# Tuning a nanobody against toxin YoeB

A lysine on a helix of YoeB, a toxin from the Microgenomates group, offers its positive charge to a nanobody's CDR3 loop. Elsewhere in the same site, strands and loops present hydrophobic side chains and exposed backbone.

Target sequence: MEILPLSEKVKNKIEKQGLRRKFDKQTKLLINNLKHPGLNIELLEPREYGIYSFRIDIKHRALFVFRPDKQAVEILAITLHYR

Starting nanobody: AVQLQASGGGFVQPGGSLRLSCAASGFTFSTYIMGWFRQAPGKEREFVSAISSSGGSTYYADSVKGRFTISRDNSKNTVYLQMNSLRAEDTATYYCARGDGSLPVVIFVYLDDFVWGQGTQVTVSS

The predicted pose of the binder on its target:
């Protein structure tokens, strides 16, 4: 599994929130094993949009979609935990 | 300077209706997702509704589905919230917000970095 290059908006959010190290750790897990329990991957509602999240830390999640070929993911946004 | 001016709030009895407006300036309105949030005293700000840049897609919080309708008029740079069957728990300051139009409208509910305008007070009481 590959991760597409991050947008400037996503890079800036990671830097602003001080998340570089934690994000890099979690993306290494994502590349190696989508089913790793530390990712806590969830499919967001409404499910038909195909938008997922993975955990960065206790407070933050990354929102992503799979590429159509399912060999890569695109990170859409970094956000606070959405509950 | 981006400006979002919400208006149309007021005092209304339970079961009544109000229509909120949000006039936007300082940006290309037609390329952004727009939405509404509300905040009651002592409570966290909560998502209400969002609408895609074209107006073709909408999304609502469960608490307002079937009662509220979001719409927009890109020729007037304005987003609206029609609120019907109002209840006491709808009492809040209502804010309009701008979101990144390149993202799917549904993601708006999950974001935490919106541009906000000043709010308008809605009070529902007998």
């Amino acid at each position: 599994m590959e991760i597409l290059p991050l947008s400037e908006k996503v890079k800036n959010k990671i830097e602003k929130q001080g998340l570089r190290r934690k994000f890099d750790k979690q993306t290494k897990l994502l590349i190696n094993n989508l089913k790793h329990p530390g990712l806590n991957i969830e499919l967001l509602e409404p499910r038909e949009y195909g938008i997922y999240s993975f955990r960065i830390d206790i407070k933050h999640r990354a929102l992503f979609v799979f590429r159509p070929d399912k060999q890569a993911v695109e990170i859409l946004a970094i956000t606070l935990h959405y509950r | 300077a981006v400006q979002l001016q919400a208006s149309g709030g007021g005092f209304v009895q339970p079961g009544g209706s109000l229509r909120l407006s949000c006039a936007a300036s300082g940006f290309t309105f037609s390329t952004y997702i727009m939405g509404w949030f509300r905040q009651a005293p002592g409570k966290e700000r909560e998502f209400v509704s969002a609408i895609s840049s074209s107006g073709g897609s909408t999304y609502y919080a469960d608490s307002v589905k079937g009662r509220f309708t979001i719409s927009r008029d890109n020729s007037k740079n304005t987003v609206y919230l029609q609120m019907n069957s109002l209840r006491a728990e709808d009492t809040a300051t209502y804010y309009c917000a701008r979101g990144d139009g390149s993202l799917p409208v549904v993601i708006f509910v999950y974001l935490d970095d919106f541009v906000w305008g000043q709010g308008t007070q809605v009070t529902v009481s007998s």

That lysine is the target's K13. Numbering runs sequentially along each chain and follows no antibody scheme. All structures and binding outcomes here are computed, and none is measured. Each trial makes one change to the baseline, the best design so far.

## Trial 1: S102->D

What does S102->D do to binding?

Result: It strengthens predicted binding and joins the baseline. Neither serine nor aspartate at this CDR3 position holds a steady contact with the target, so contacts do not explain the gain.

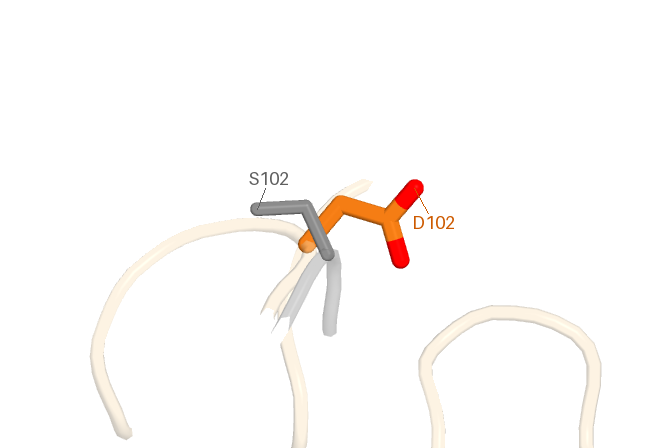
S102->D, with the old side chain gray and the new one orange; target residues, blue in close-ups, are too distant to appear here. Here and below, any dashes link polar atoms that lie close in one sampled model; the text follows the consensus of the predictions, so the two can differ.

## Trial 2: G99->E

On a budget that covers only improved binders, does G99->E qualify?

Result: It doesn't; predicted binding is flat, and G99 stays. Glutamate forms a salt bridge with target K9 where glycine has no lasting contact. However, binder P104 loses target I51 and binder I107 loses target L63, which may offset the bridge.

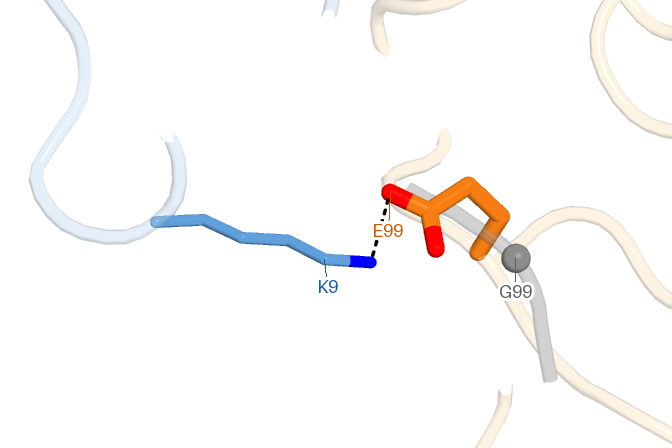
G99->E beside target K9, with the old binder laid onto the new pose.

## Trial 3: D112->I

Is D112->I worth synthesizing for tighter binding?

Result: No, it is predicted to bind far worse. Binder D112 forms a salt bridge with target K13, rests against target T79 and hydrogen-bonds to the backbone of target L80. An isoleucine side chain can make neither polar interaction, a likely cause, though the variant has no reliable pose to inspect.

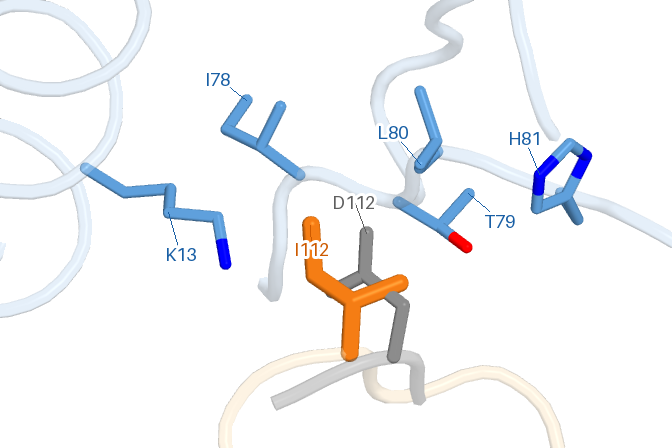
D112->I among target K13, T79 and L80.

## Trial 4: D112->L

Does D112->L disrupt association with the target?

Result: Yes, modelled association is severely disrupted. The pose is again uncertain. Leucine branches differently from isoleucine yet fares similarly, suggesting that the trouble lies in losing aspartate's charge and hydrogen bonding.

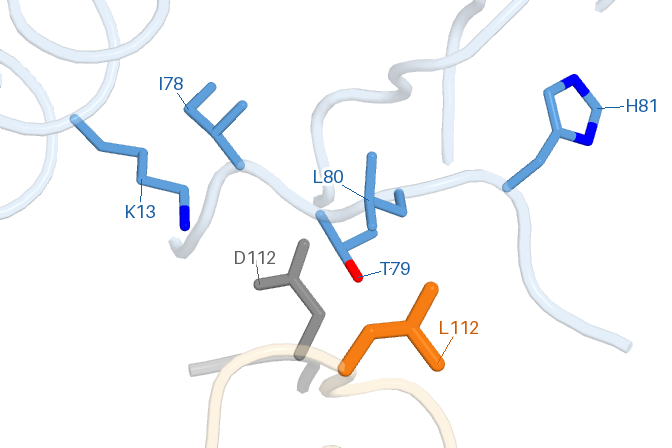
D112->L with target K13, T79 and L80.

## Trial 5: P104->I

Is P104->I an upgrade?

Result: No, a predicted downgrade. Binder P104 lies against target I51 and L76, while the isoleucine variant cannot be placed with confidence. Both residues are nonpolar, so proline's compact shape or its restraint on the CDR3 backbone may be what matters.

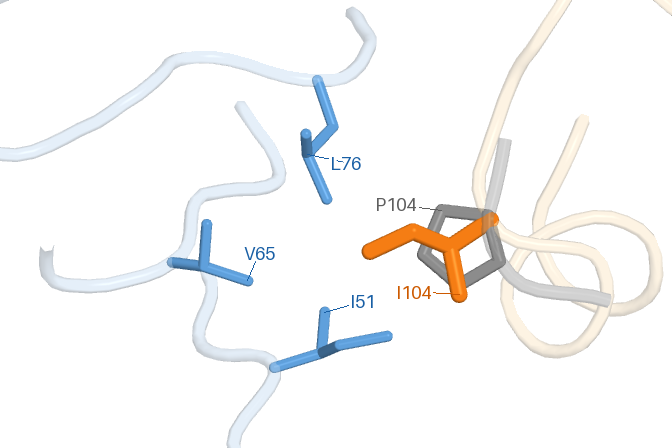
P104->I near target I51, V65 and L76.

## Trial 6: V109->L

Might V109->L be expected to bind more poorly?

Result: No; it is expected to bind better, and it enters the baseline. Valine makes no consistent contact, whereas leucine grazes the target loop at E45 and P46. The extra reach may help, although so light a touch is thin evidence.

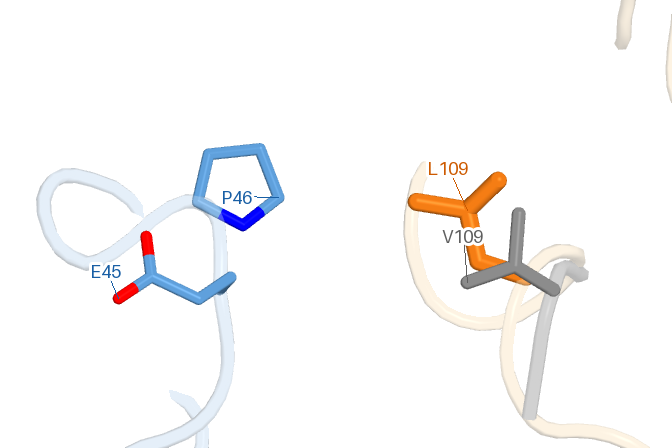
V109->L beside target E45 and P46.

## Trial 7: V106->P

What does V106->P do to binding?

Result: Nothing notable; computed binding holds steady, and V106 stays. Valine leans on target Y49, and proline meets both Y49 and P46. Binder D113 also gains a salt bridge with target K9. Added contacts do not guarantee a better prediction, and either small nonpolar residue seems to suit this spot.

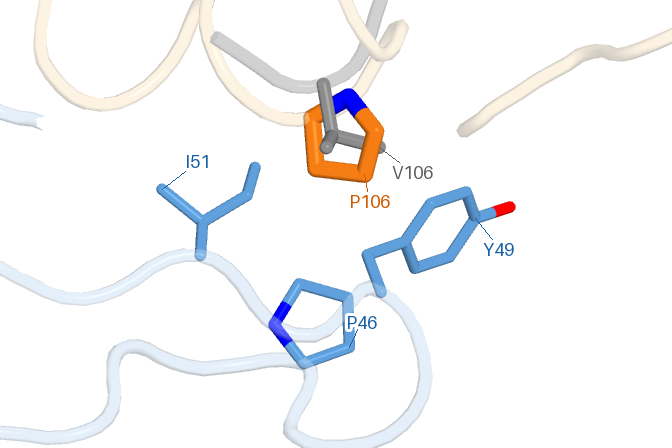
V106->P with target P46, Y49 and I51.

## Trial 8: Y110->H

If only improvements earn a place in the budget, does Y110->H qualify?

Result: It doesn't; predicted binding drops sharply. Histidine keeps tyrosine's packing against target L44 and its hydrogen bond to the target E45 backbone, but the backbone hydrogen bond to target T79 disappears. Binder P104 also loses target I51, while binder D112 gains a hydrogen bond to T79. The smaller, more polar ring may seat CDR3 less well.

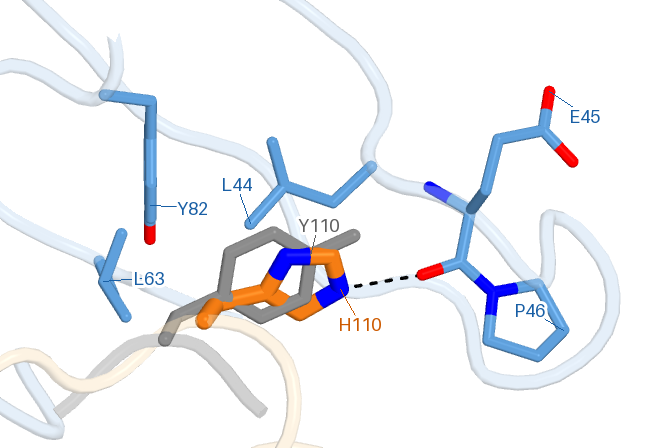
Y110->H among target L44, E45, L63 and Y82.

## Trial 9: D112->N

Is D112->N worth making if the goal is tighter binding?

Result: No, it is predicted to bind worse. Asparagine hydrogen-bonds to target T79 and the backbones of target L80 and H81, but lacks aspartate's salt bridge to K13 and its backbone bond to T79. Binder Y59, in CDR2, shifts from target P46 to Y49, and binder P104 loses target I51. Retained hydrogen bonding may explain why this costs less than isoleucine or leucine.

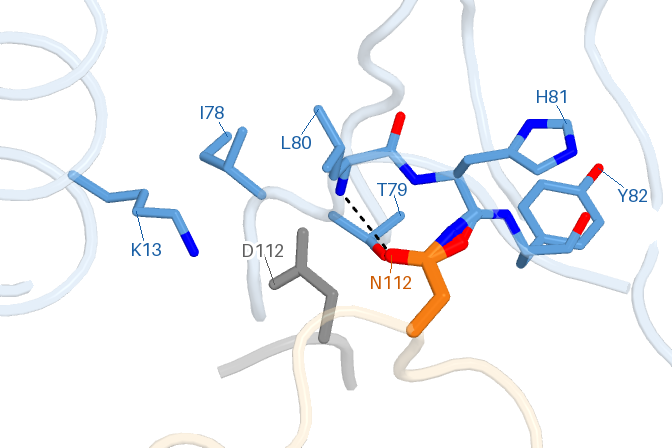
D112->N with target K13, T79, L80 and H81.

## Trial 10: G99->E

With L109 now in the baseline, does G99->E disrupt association?

Result: No, modelled association is promoted, and the change is kept. Glutamate again supplies a salt bridge to target K9 that glycine cannot. Binder I107 again loses target L63, but binder Y110 now picks it up, and binder P104 loses nothing. That preserved packing may be why the same change pays off on this baseline.

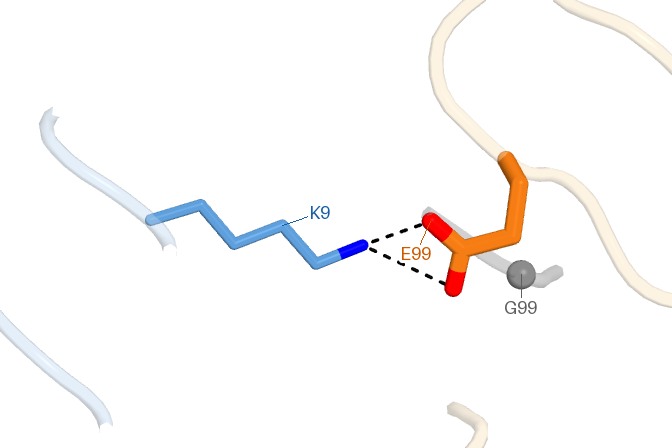
G99->E beside target K9.

## Trial 11: F114->L

Is F114->L an upgrade?

Result: Yes, a predicted upgrade, and it is carried forward. Neither residue steadily touches the target, but binder V106 gains packing against target P46. An indirect effect on the shape of CDR3 is plausible.

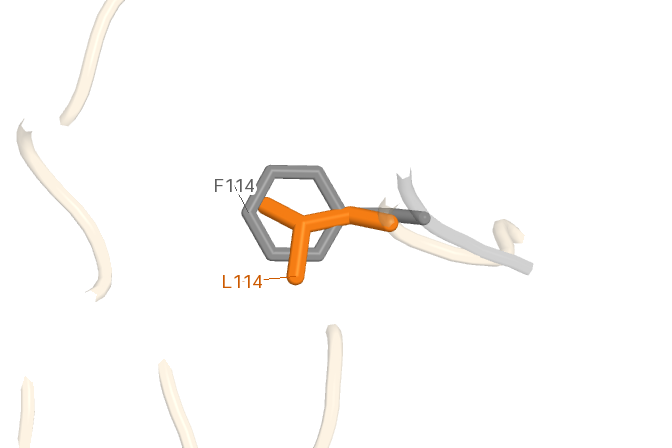
F114->L, with no target residue near enough to draw.

## Trial 12: I107->L

Might I107->L bind the target more poorly?

Result: Yes, poorer binding is expected. Isoleucine sits against target L76, and leucine touches both L76 and I51, but binder V106 loses its contact with target P46. The different branching may unsettle neighbouring packing.

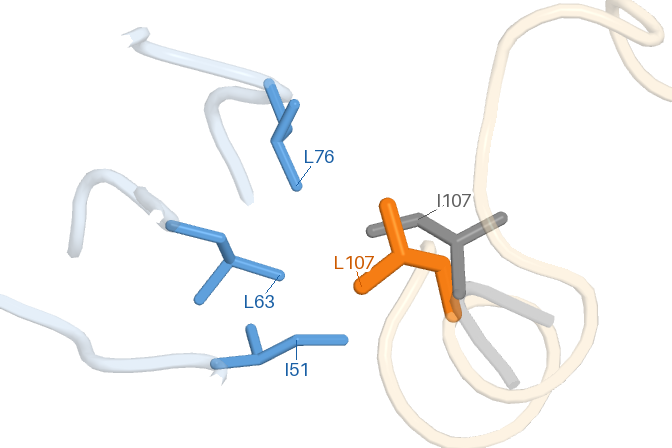
I107->L near target I51, L63 and L76.

## Trial 13: D112->G

What does D112->G do to binding?

Result: It greatly weakens predicted binding. Glycine keeps only the backbone hydrogen bond to target T79, giving up aspartate's packing, its bridge to target K13 and its bond to target L80. Packing shifts elsewhere too, with binder P104 leaving target I51 and L76. The backbone alone appears insufficient at this position.

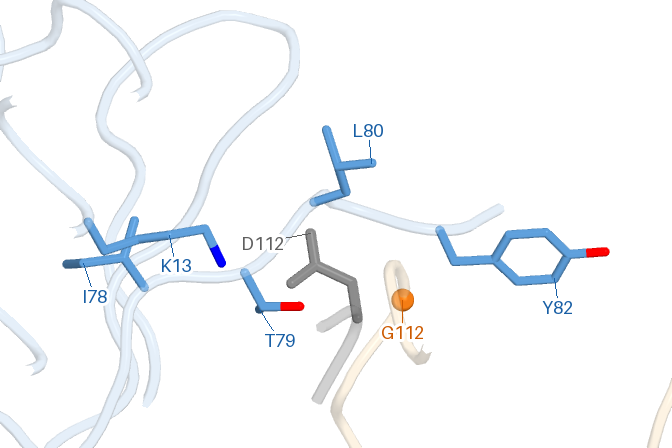
D112->G among target K13, T79 and L80.

## Trial 14: D113->W

With funds only for stronger binders, does D113->W qualify?

Result: It doesn't; computed binding falls steeply. Aspartate's salt bridge with target K13 gives way to tryptophan lying against that lysine, and binder P104 loses target L76. Aromatic bulk seems a poor substitute for the complementary charge.

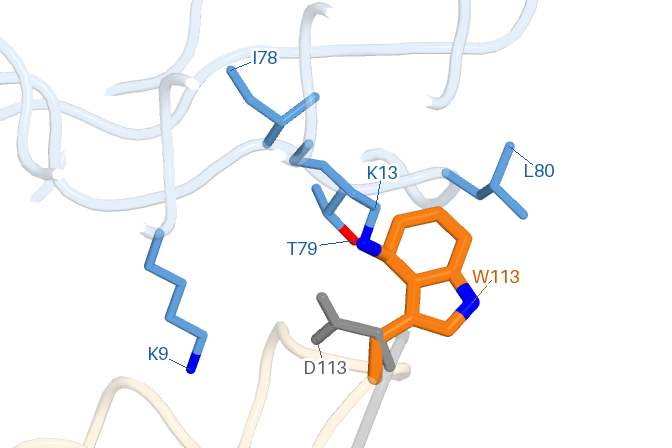
D113->W with target K9, K13 and L80.

## Trial 15: I107->R

Does I107->R merit synthesis as a route to tighter binding?

Result: No, it is predicted to bind far worse. Isoleucine contacts target L76, whereas the arginine variant yields no trustworthy pose. A long, charged side chain probably fits badly on this hydrophobic surface.

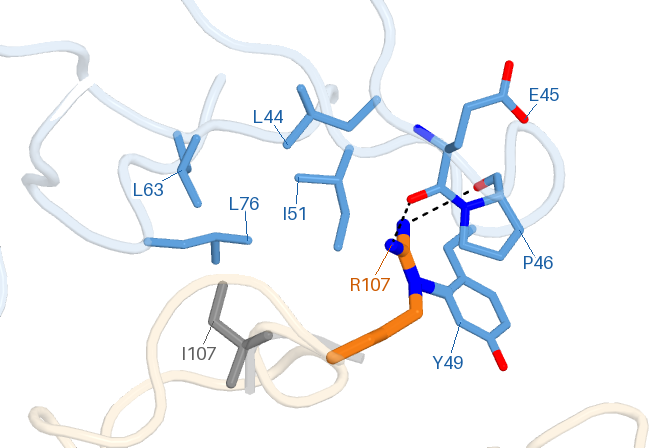
I107->R among target L44, I51, L63 and L76.

## Trial 16: L109->F

Does L109->F disrupt association with the target?

Result: Yes, predicted association suffers badly. Leucine's light touch on target E45 and P46 vanishes, and phenylalanine finds no stable contact. That small loss hardly explains so large a drop, though the ring may be too bulky for this part of CDR3.

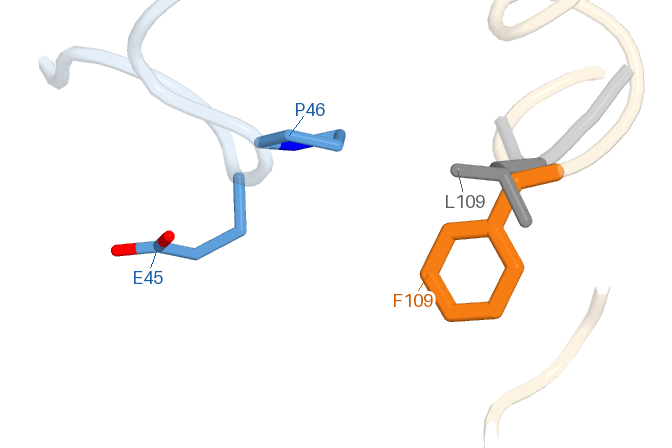
L109->F beside target E45 and P46.

## Trial 17: L111->T

Is L111->T an upgrade?

Result: No, a modelled downgrade. Leucine brushes A77 and T79 on a target strand, threonine brushes only T79, and binder D112 loses its backbone hydrogen bond to T79. Leucine may help hold its neighbour against that strand.

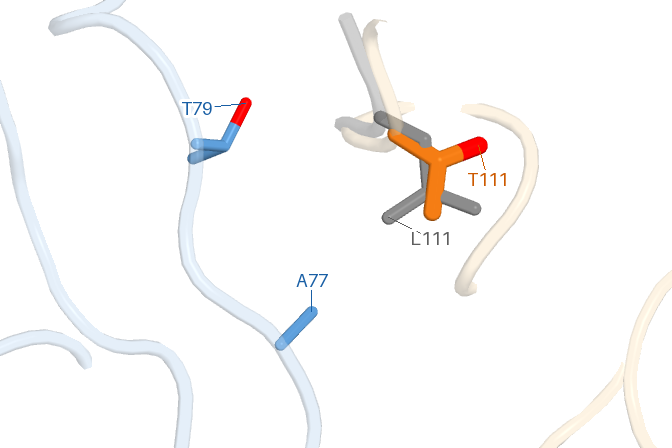
L111->T near target A77 and T79.

## The final design and what YoeB wants

The best design comes from trial 11 and carries G99->E + S102->D + V109->L + F114->L. It is predicted to bind far better than the start, with a confidently modelled interface.

Final nanobody: AVQLQASGGGFVQPGGSLRLSCAASGFTFSTYIMGWFRQAPGKEREFVSAISSSGGSTYYADSVKGRFTISRDNSKNTVYLQMNSLRAEDTATYYCAREDGDLPVVIFLYLDDLVWGQGTQVTVSS

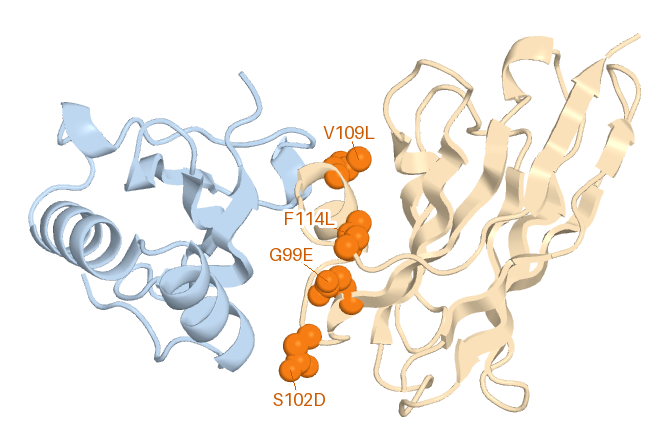
The whole final complex, with the target pale blue, the binder pale orange and side chains that differ from the start as orange spheres.

The predictions favor acidic side chains facing the target's helical lysines: binder E99 for K9, and binder D112 and D113 for K13. D112 also bonds to the target strand at T79 and L80, and it outperforms every replacement tried. The benefit of E99 depends on the surrounding sequence.

On the hydrophobic surface, they favor specific shapes. Binder P104 covers target I51 and L76, binder L103 and I107 also meet L76, and binder Y110 spans target L44 and L63 while hydrogen-bonding to E45 and T79. Valine or proline at binder position 106 suits target P46 and Y49, with binder Y59 also resting on P46. At the margins, the binder does best with aspartate at 102 and leucine at 109, 111 and 114.

The predictions argue against removing the binder's charge at 112 or 113, putting arginine at 107, histidine at 110 or threonine at 111, and enlarging 109 to phenylalanine. Even nonpolar swaps such as P104->I and I107->L carry a predicted cost.